# Mutating an antibody against a bacterial nucleotidyltransferase domain

The surface this antibody covers consists of one face of a helix, the tryptophan-bearing loop after it, and a neighbouring acidic patch. It belongs to a bacterial nucleotidyltransferase domain-containing protein. All structures and changes in binding described here are predicted by computation, and none is measured.

Target sequence: MLLHSPALNHATPSSEAVETLEEAVRRLVQHLAPERIYLFGSLSRAEATPDSDIDLLVIVSESSLPRHRREALAYQSLWGMTAPIDVIVMTREEFQRGQQVSTSLPSTVIREGILLYERSKNG

Starting antibody Fv: VH: QVQLQESGPGLVKPSQTLSLTCSFSGFSISEKRTLVGWIRQPSGKGLEWLAHITYKDYEFYNPSLKSRLTISKDTSKNQVSLKITSVTAADTAVYFCARLLSGRNYVESWGQGTLVTVSS VL: DIQMTQSTSSLSASVGDRVTITCRASQSVGIGLNWYQQKPGKAVKLLIYWASKLYSGVPSRFSGSGSGTDYTLTISSLQQEDFATYFCQQSKSLPITFGQGTKLEIK

Structure prediction before any mutation:
């Protein structure tokens, strides 16, 4: 099933970009088993240019790895994608703690981001 | 103008560690999305990817050689280095430095290569 | 690992000929197929990326085509400077893998 959102359609101008986001989400879900994935940055604000990065925030329940190592694994799972994709991987606790600071990435993502994936609670 | 240049020992004895350095200009390894790494070509054979390192210090290695390889960078010198431990005659090759960008994954720029011979 | 096969190791041709070099992948690589030119003593040059896109500064006589597992590089009218070895490379997955090369020689 293709992942579509009315907000994503307004923020993402082309069907090629939508297909890229759907494939990236599929790979990240398969390899990291996240709770949520958000799109942020210029694509979420409809400000993208042909050279713009795709910026993703991945939230996992917990992790024994430092953030840098989690992000290296995410980057590895996206190898072969034809668009520049930056991924940040936070635990739930890191994301919740960051929301206490209004200028943090978590607060920015809540304000401006587009939710691309959320894990089913009963699933 | 992007340029990459390899330097290496020329001759290495079996069981020793081979050390290679790539010096480059026209870009910095700290630039976003930049990857620099190593590809080799044994005489009369095809190209074999060895390793890449990114601006964020993510390291990627060919699984068939991973236990013997170490890639590192020195941002202040604009250099990337590769070490290969426990070399044998099978490691005799021309070694190329390579530049890629994340999300493109083709080699945009190559060095001219440096020959390394492993011989007693 | 995805194996890349160039079944022809050497090919003879004359200036002005149309030349086709083939590359087969052991599994689908989609648009993740790139072509390079190698001459002795010189840096390897990118010609074609993402199966069919011409890299900046590469002459338009070079073109790439194919999808799935079967890909071709075509030189529409061979020039003296085109005698070289040509490699395909897949960029779909790690490890990055290359074809064995096709040496294009003057007839």
């Amino acid at each position: 099933m293709l992942l579509h959102s009315p907000a994503l359609n307004h923020a993402t101008p082309s069907s090629e970009a939508v297909e890229t986001l759907e494939e990236a989400v599929r790979r990240l879900v398969q390899h990291l088993a996240p709770e949520r994935i958000y799109l942020f940055g210029s694509l979420s604000r409809a400000e993208a240019t042909p050279d713009s990065d795709i910026d993703l925030l991945v939230i996992v329940s917990e992790s024994s790895l430092p953030r840098h190592r989690r992000e290296a694994l995410a980057y590895q799972s996206l190898w072969g994608m034809t668009a520049p994709i930056d991924v940040i991987v936070m635990t739930r606790e890191e994301f919740q703690r960051g929301q206490q600071v209004s200028t943090s990435l978590p607060s920015t993502v809540i304000r401006e981001g587009i939710l691309l994936y959320e894990r089913s609670k009963n699933g | 103008q992007v340029q990459l240049q390899e330097s290496g020992p020329g001759l290495v004895k079996p069981s020793q560690t081979l050390s290679l350095t790539c010096s480059f200009s026209g870009f910095s390894i700290s630039e976003k999305r930049t990857l620099v790494g190593w590809i080799r070509q044994p005489s009369g054979k095809g190209l074999e990817w060895l390793a890449h390192i990114t601006y964020k210090d993510y390291e990627f290695y060919n699984p068939s050689l991973k236990s013997r390889l170490t890639i590192s960078k020195d941002t202040s010198k604009n250099q990337v280095s590769l070490k290969i431990t426990s070399v044998t005659a099978a490691d005799t090759a021309v070694y190329f430095c390579a530049r890629l960008l994340s999300g493109r994954n083709y080699v945009e720029s190559w060095g001219q290569g440096t020959l390394v011979t492993v011989s007693s | 690992d995805i194996q890349m096969t160039q079944s022809t190791s050497s090919l003879s041709a004359s200036v002005g000929d149309r030349v086709t070099i083939t590359c087969r992948a052991s599994q689908s690589v989609g648009i993740g197929l790139n072509w390079y030119q190698q001459k002795p003593g010189k840096a390897v040059k990118l010609l074609i990326y993402w199966a069919s896109k011409l890299y900046s500064g590469v002459p338009s006589r070079f073109s790439g085509s194919g999808s799935g597992t079967d890909y071709t590089l075509t030189i529409s009218s061979l020039q003296q400077e085109d005698f070289a070895t040509y490699f395909c490379q897949q960029s779909k997955s790690l490890p990055i893998t290359f074809g064995q090369g096709t040496k294009l020689e003057i007839k």

Numbering runs sequentially along each chain. Antibody residues are marked VH or VL, and unmarked residues are the target's.

At the start, CDR-H1 reaches the acidic D53 and D86, CDR-H2 lies along the helix from H68 to Q76, and CDR-H3 and the VL loops meet the stretch from W79 to A83. Each step mutates the working design, meaning the best so far, and is compared with it.

## Step 1: VL W50→S / VL K92→V

Problem: VL W50 rests against T82, while VL K92 grazes W79 and G80. What do serine and valine do here?

Solution: Predicted binding is essentially unchanged, and the starting design stays. The serine loses T82, the valine remains peripheral, and VH N105 slips off W79. The contacts do not explain why these losses are tolerated.

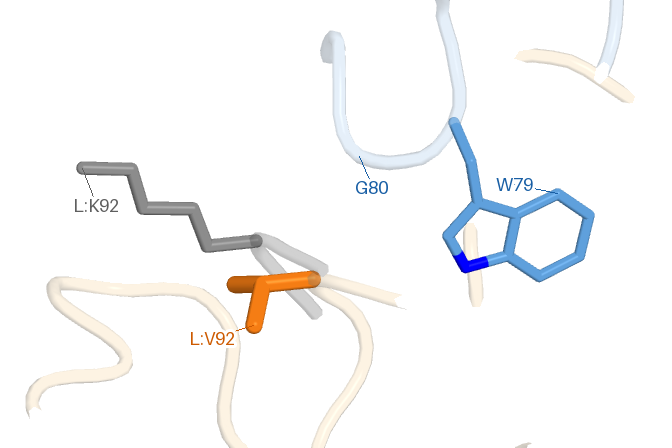
VL K92→V beside W79 and G80, with the old side chain gray, the new one orange and target residues blue. Throughout, dashed lines are the polar contacts of just the one model drawn; the text follows the consensus of the predictions, so the two can differ.

## Step 2: VL I31→T

Problem: VL I31 in CDR-L1 also touches T82. How does a smaller, more polar threonine compare?

Solution: The designs are about level by the score, so isoleucine stays. Threonine has no lasting target contact, while VH L100 now meets W79. The isoleucine's contact seems dispensable.

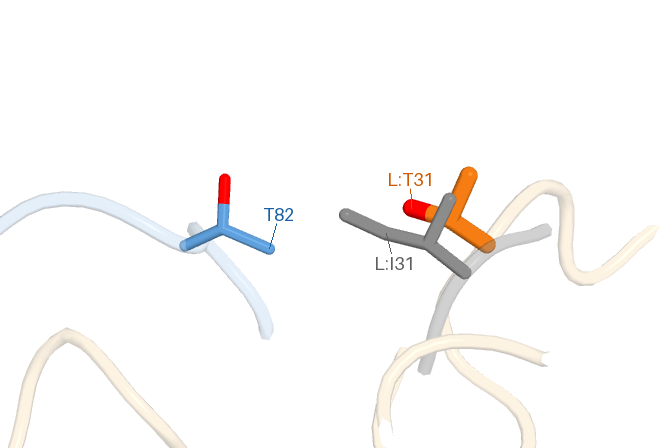
VL I31→T next to T82.

## Step 3: VH F60→V

Problem: VH F60 in CDR-H2 lies against the helix at Y75 and Q76. What happens when valine replaces the ring?

Solution: The modelled interface improves, and this becomes the working design. Valine still reaches both residues. VH H52 takes over from VH S102 in hydrogen bonding to Y75, and VL L94 gains Q76. The smaller side chain may let its neighbours settle against the helix.

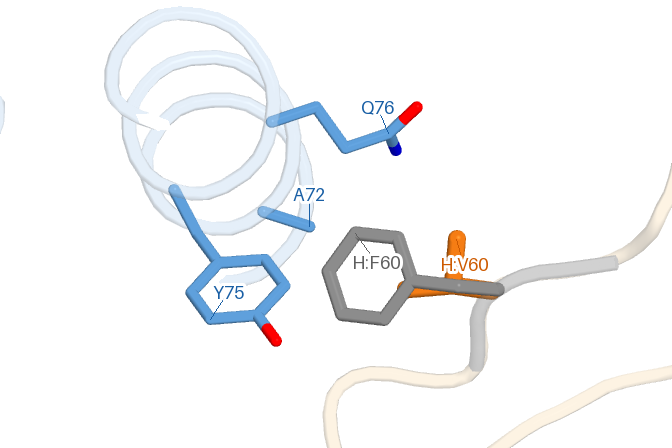
VH F60→V with A72, Y75 and Q76.

## Step 4: VH R33→L

Problem: VH R33 in CDR-H1 forms a salt bridge with D53, hydrogen bonds to the D51 backbone and leans on P84. How does leucine fare?

Solution: Predicted binding is reduced, so arginine stays. Leucine keeps only the P84 contact. A hydrocarbon offers the acidic loop neither charge nor hydrogen bonds, which probably accounts for the loss.

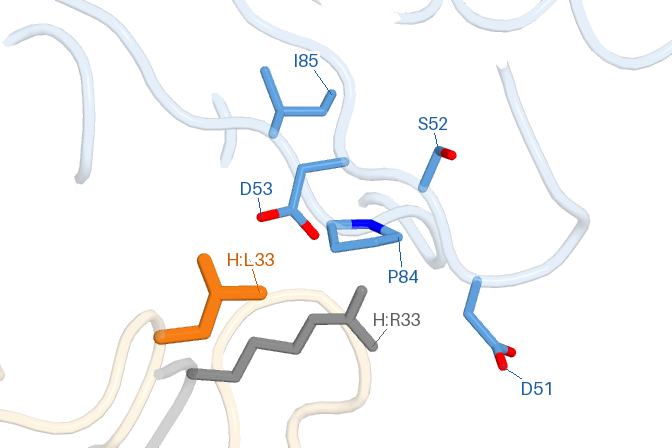
VH R33→L near D51, D53 and P84.

## Step 5: VH T54→N / VH Y58→M

Problem: In CDR-H2, VH T54 touches Y75, and VH Y58 spans H68, E71, A72 and Y75. What follows from asparagine and methionine?

Solution: The pair is inferior by the score and is dropped. Asparagine leaves Y75, methionine misses H68, and the VH D57 backbone bond to H68 and the VH L35 contact with W79 disappear. Thinner packing seems to outweigh new salt bridges from VH K32 to D55 and VH K56 to E71, though neither mutation is tested alone.

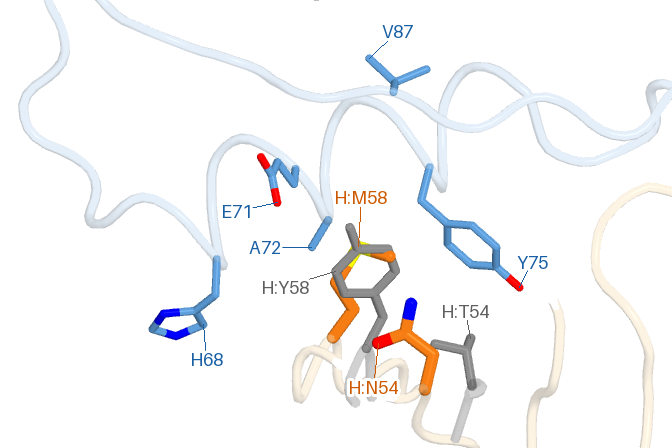
VH T54→N / VH Y58→M with H68, E71, A72 and Y75.

## Step 6: VL G32→N

Problem: VL G32 in CDR-L1 makes no consistent contact with the target. What does adding an amide side chain do?

Solution: Predicted binding is improved, and the mutation is carried forward. Asparagine sits against G80 and hydrogen bonds to its backbone, while VH N105 bonds to the M81 backbone. Glycine leaves the target's main chain accessible, which likely suits an amide partner.

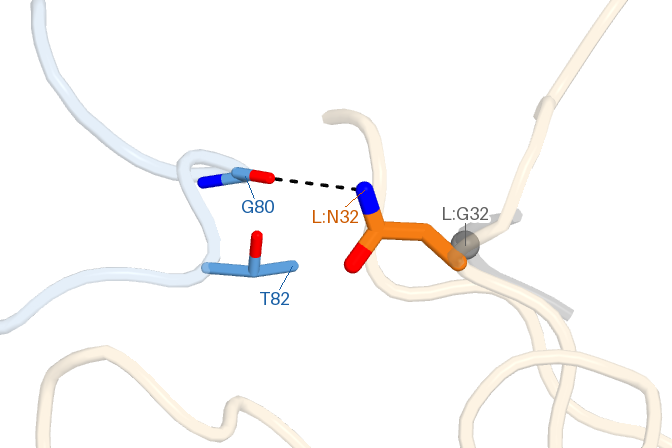
VL G32→N beside G80 and T82.

## Step 7: VL W50→Q

Problem: VL W50 in CDR-L2 covers T82. How does glutamine compare?

Solution: The modelled interface deteriorates sharply, and tryptophan is retained. Glutamine only brushes T82. Lost packing cannot be the whole explanation, since serine is tolerated in step 1. That step has a companion mutation and an earlier working design, either of which might matter.

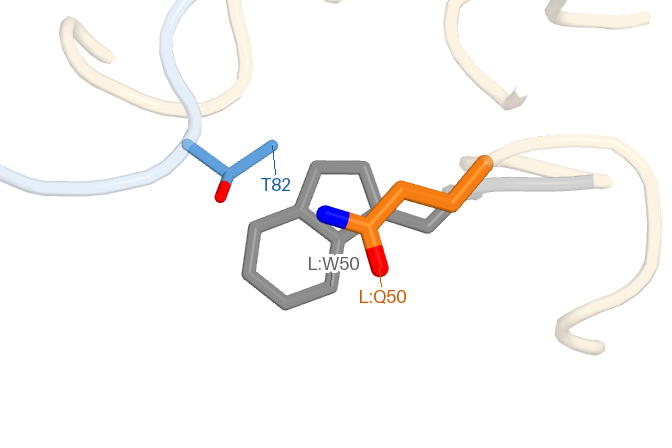
VL W50→Q next to T82.

## Step 8: VH S102→L / VL I96→V

Problem: VH S102 in CDR-H3 skims Y75 and P84, and VL I96 in CDR-L3 contacts W79. What comes of enlarging the first and trimming the second?

Solution: The result is superior by the score and becomes the working design. Leucine nestles against Y75 and P84, and valine keeps W79. VH N105 shifts from W79 to G80, bonding to its backbone. Leucine plausibly fills a nonpolar gap between the rings, but the credit belongs to the pair.

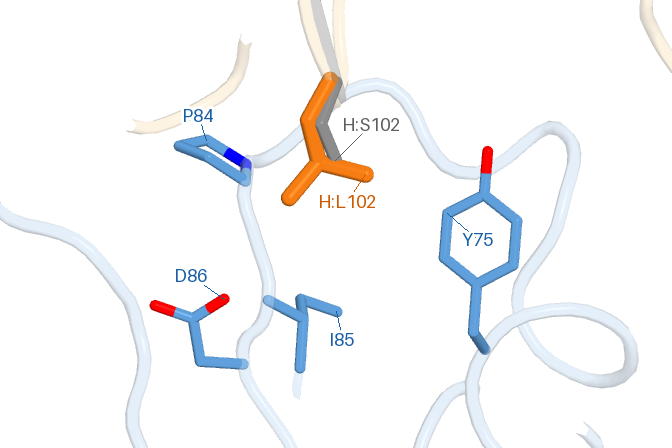
VH S102→L with Y75, P84, I85 and D86.

## Step 9: VH L35→T

Problem: VH L35 in CDR-H1 sits against W79. What is the effect of threonine?

Solution: Predicted binding is greatly reduced, so leucine stays. Threonine falls short of the target. VH V60 also loses Q76, VH L102 loses P84, and VH N105 loses its bond to G80. Leucine's nonpolar reach may help seat the wider interface.

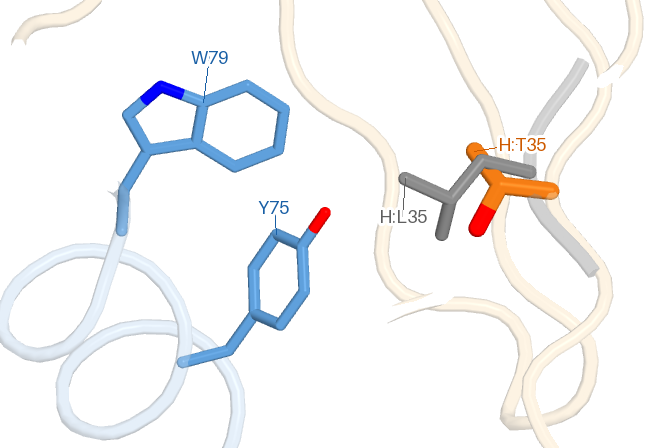
VH L35→T near Y75 and W79.

## Step 10: VH G103→F

Problem: VH G103 in CDR-H3 lightly touches the loop from M81 to P84. How does phenylalanine fare there?

Solution: It is far inferior by the score and is not kept. The ring contacts Y75 and everything from M81 to I85, but VH H52 loses its bond to Y75, VH T54 its contact there, and VH Y55 its bond to D86. The bulk probably wins contacts by displacing better ones.

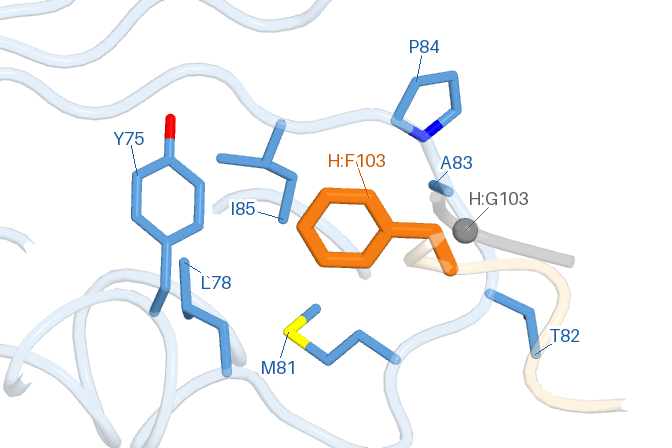
VH G103→F with Y75, L78 and M81 through I85.

## Step 11: VH N105→I / VL V96→I

Problem: VH N105 in CDR-H3 hydrogen bonds to the G80 and M81 backbone, and VL V96 touches W79. What if both become isoleucine?

Solution: The modelled interface deteriorates badly, and neither is adopted. Both isoleucines contact W79, but the backbone bonds vanish, and VH V60 and VL L94 lose Q76. Since VL I96 is present in earlier working designs, losing the amide is the likelier cause.

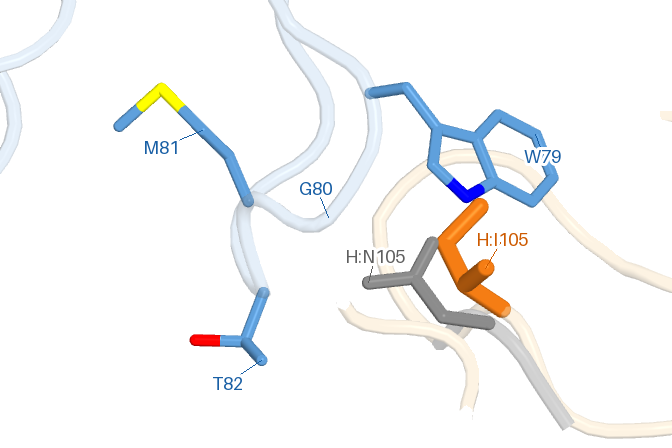
VH N105→I beside W79, G80, M81 and T82.

## Step 12: VL S91→R / VL L94→M

Problem: In CDR-L3, the VL S91 backbone hydrogen bonds to W79, and VL L94 lies against Q76 and W79. What do arginine and methionine change?

Solution: Predicted binding falls steeply, and the working design stands. Arginine touches W79 and bonds to Y75, but the backbone bond is gone. Methionine keeps only W79, and VH L35, VH V60 and VL N32 all lose contacts. Crowding around W79 is a plausible cause.

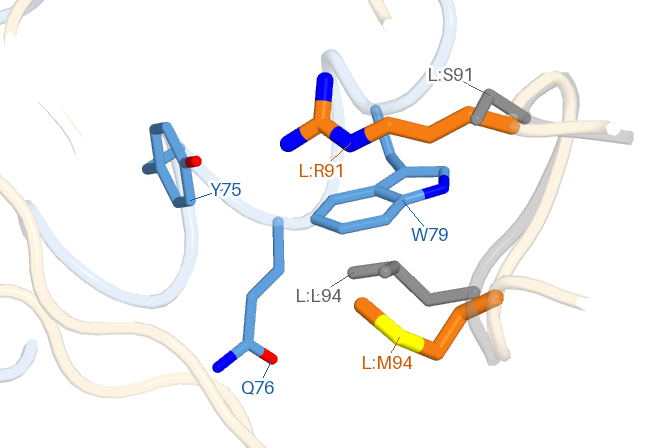
VL S91→R / VL L94→M with Y75, Q76 and W79.

## Step 13: VH G103→N

Problem: VH G103 lies just within reach of M81 through P84. How does a modest polar side chain compare?

Solution: Asparagine is inferior by the score, so glycine remains. It presses on T82, A83 and P84, while VH L102 loses P84. As with phenylalanine, space appears to be the limitation.

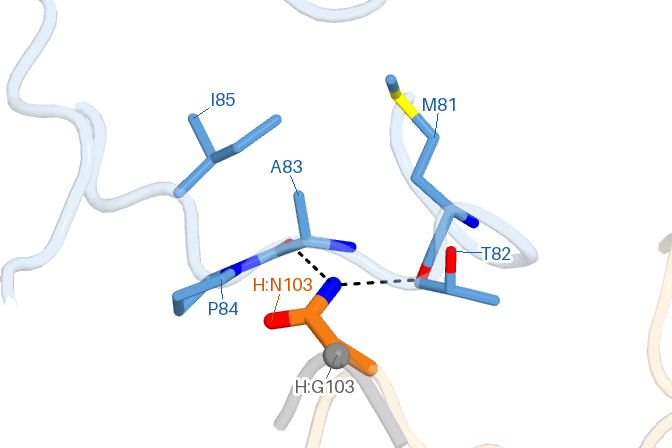
VH G103→N alongside M81 through I85.

## Step 14: VH R33→T / VL S91→M

Problem: VH R33 engages D51, D53 and P84, and VL S91 bonds to W79 through its backbone. What happens with threonine and methionine?

Solution: The modelled interface deteriorates, and the pair is set aside. Methionine preserves the backbone bond and adds contact with W79, whereas threonine retains only P84. Step 4 suggests that arginine's missing polar interactions are responsible.

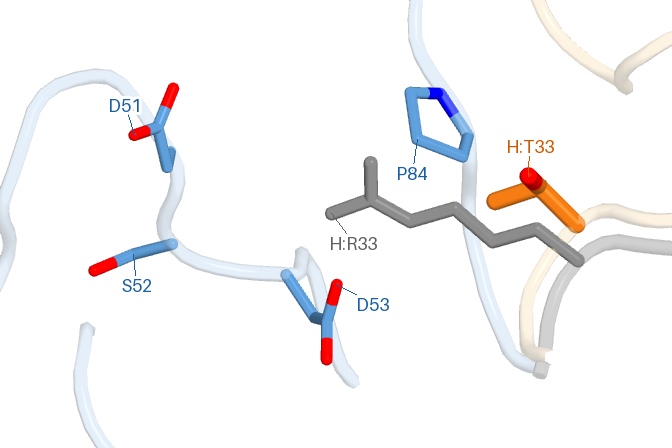
VH R33→T near D51, S52, D53 and P84.

## Step 15: VH K32→R / VL L94→W

Problem: VH K32 in CDR-H1 forms a salt bridge with D53, and VL L94 touches Q76 and W79. What does enlarging both do?

Solution: Predicted binding is reduced, and neither is carried forward. Arginine keeps the salt bridge, but tryptophan holds only W79. VH L35 loses W79, VH N105 loosens against G80, and VH D57 loses its bond to H68. The bulky ring may unsettle the fit, although its effect is not isolated.

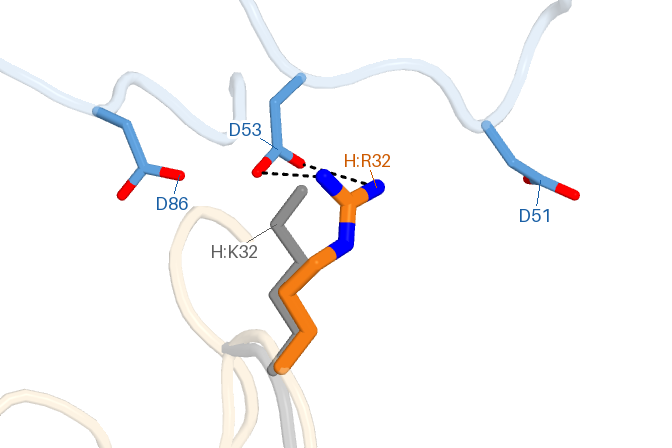
VH K32→R with D51, D53 and D86.

## Step 16: VH L100→M

Problem: VH L100 in CDR-H3 makes glancing contact with W79. How does flexible methionine fare?

Solution: Predicted binding hardly moves, and leucine stays. Methionine has no persistent target contact, so this position probably contributes little directly.

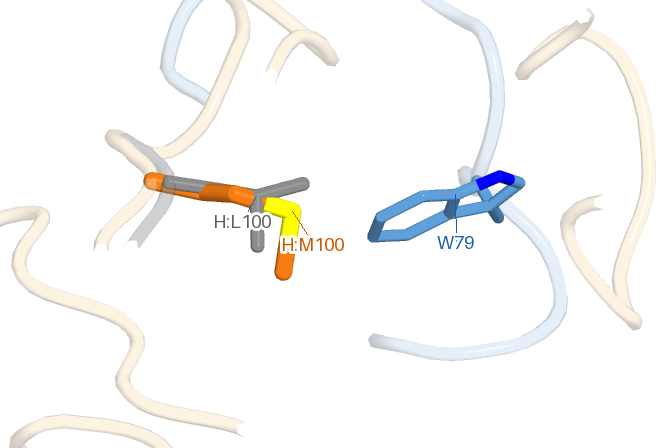
VH L100→M near W79.

## Step 17: VH G103→L

Problem: VH G103 borders M81 through P84. What does a branched, nonpolar leucine do?

Solution: The variant is far inferior by the score and is dropped. The prediction gives no reliable placement, so its contacts cannot be interpreted. A shortage of room would agree with steps 10 and 13.

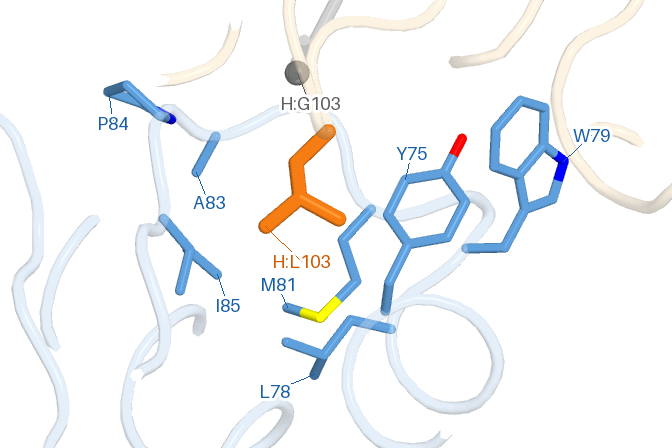
VH G103→L with Y75, W79, M81, A83 and P84.

## The design with VH F60→V / VH S102→L / VL G32→N / VL I96→V

The working design from step 8 is the best overall. Its predicted binding is much improved over the start, and its interface is modelled with confidence.

Final sequence: VH: QVQLQESGPGLVKPSQTLSLTCSFSGFSISEKRTLVGWIRQPSGKGLEWLAHITYKDYEVYNPSLKSRLTISKDTSKNQVSLKITSVTAADTAVYFCARLLLGRNYVESWGQGTLVTVSS VL: DIQMTQSTSSLSASVGDRVTITCRASQSVGINLNWYQQKPGKAVKLLIYWASKLYSGVPSRFSGSGSGTDYTLTISSLQQEDFATYFCQQSKSLPVTFGQGTKLEIK

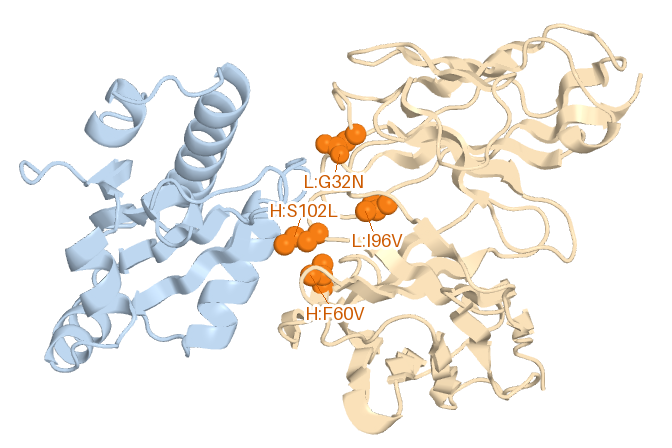
The whole complex, with the target pale blue, the antibody pale orange and side chains that differ from the start as orange spheres.

## What this target wants from a binder

Around W79, the predictions favor moderately sized aliphatic side chains at VH L35, VL L94 and VL V96, together with the backbone bond from VL S91. The G80 and M81 backbone suits the amides of VL N32 and VH N105. Beside T82, VL W50 is strongly preferred to glutamine, though its importance may depend on context.

Along the helix, they favor broad aromatic cover from VH Y58, a compact VH V60, and VH H52, VH T54 and VH L102 around Y75. The acidic patch calls for positive charge, most clearly VH R33 at D53, accompanied by VH K32 there and VH K56 at D86.

The predictions argue against adding a side chain at VH G103, making VH L35 short and polar, giving up polar contacts for hydrophobic ones, and probably crowding CDR-L3. A new contact has to be weighed against what its neighbours lose.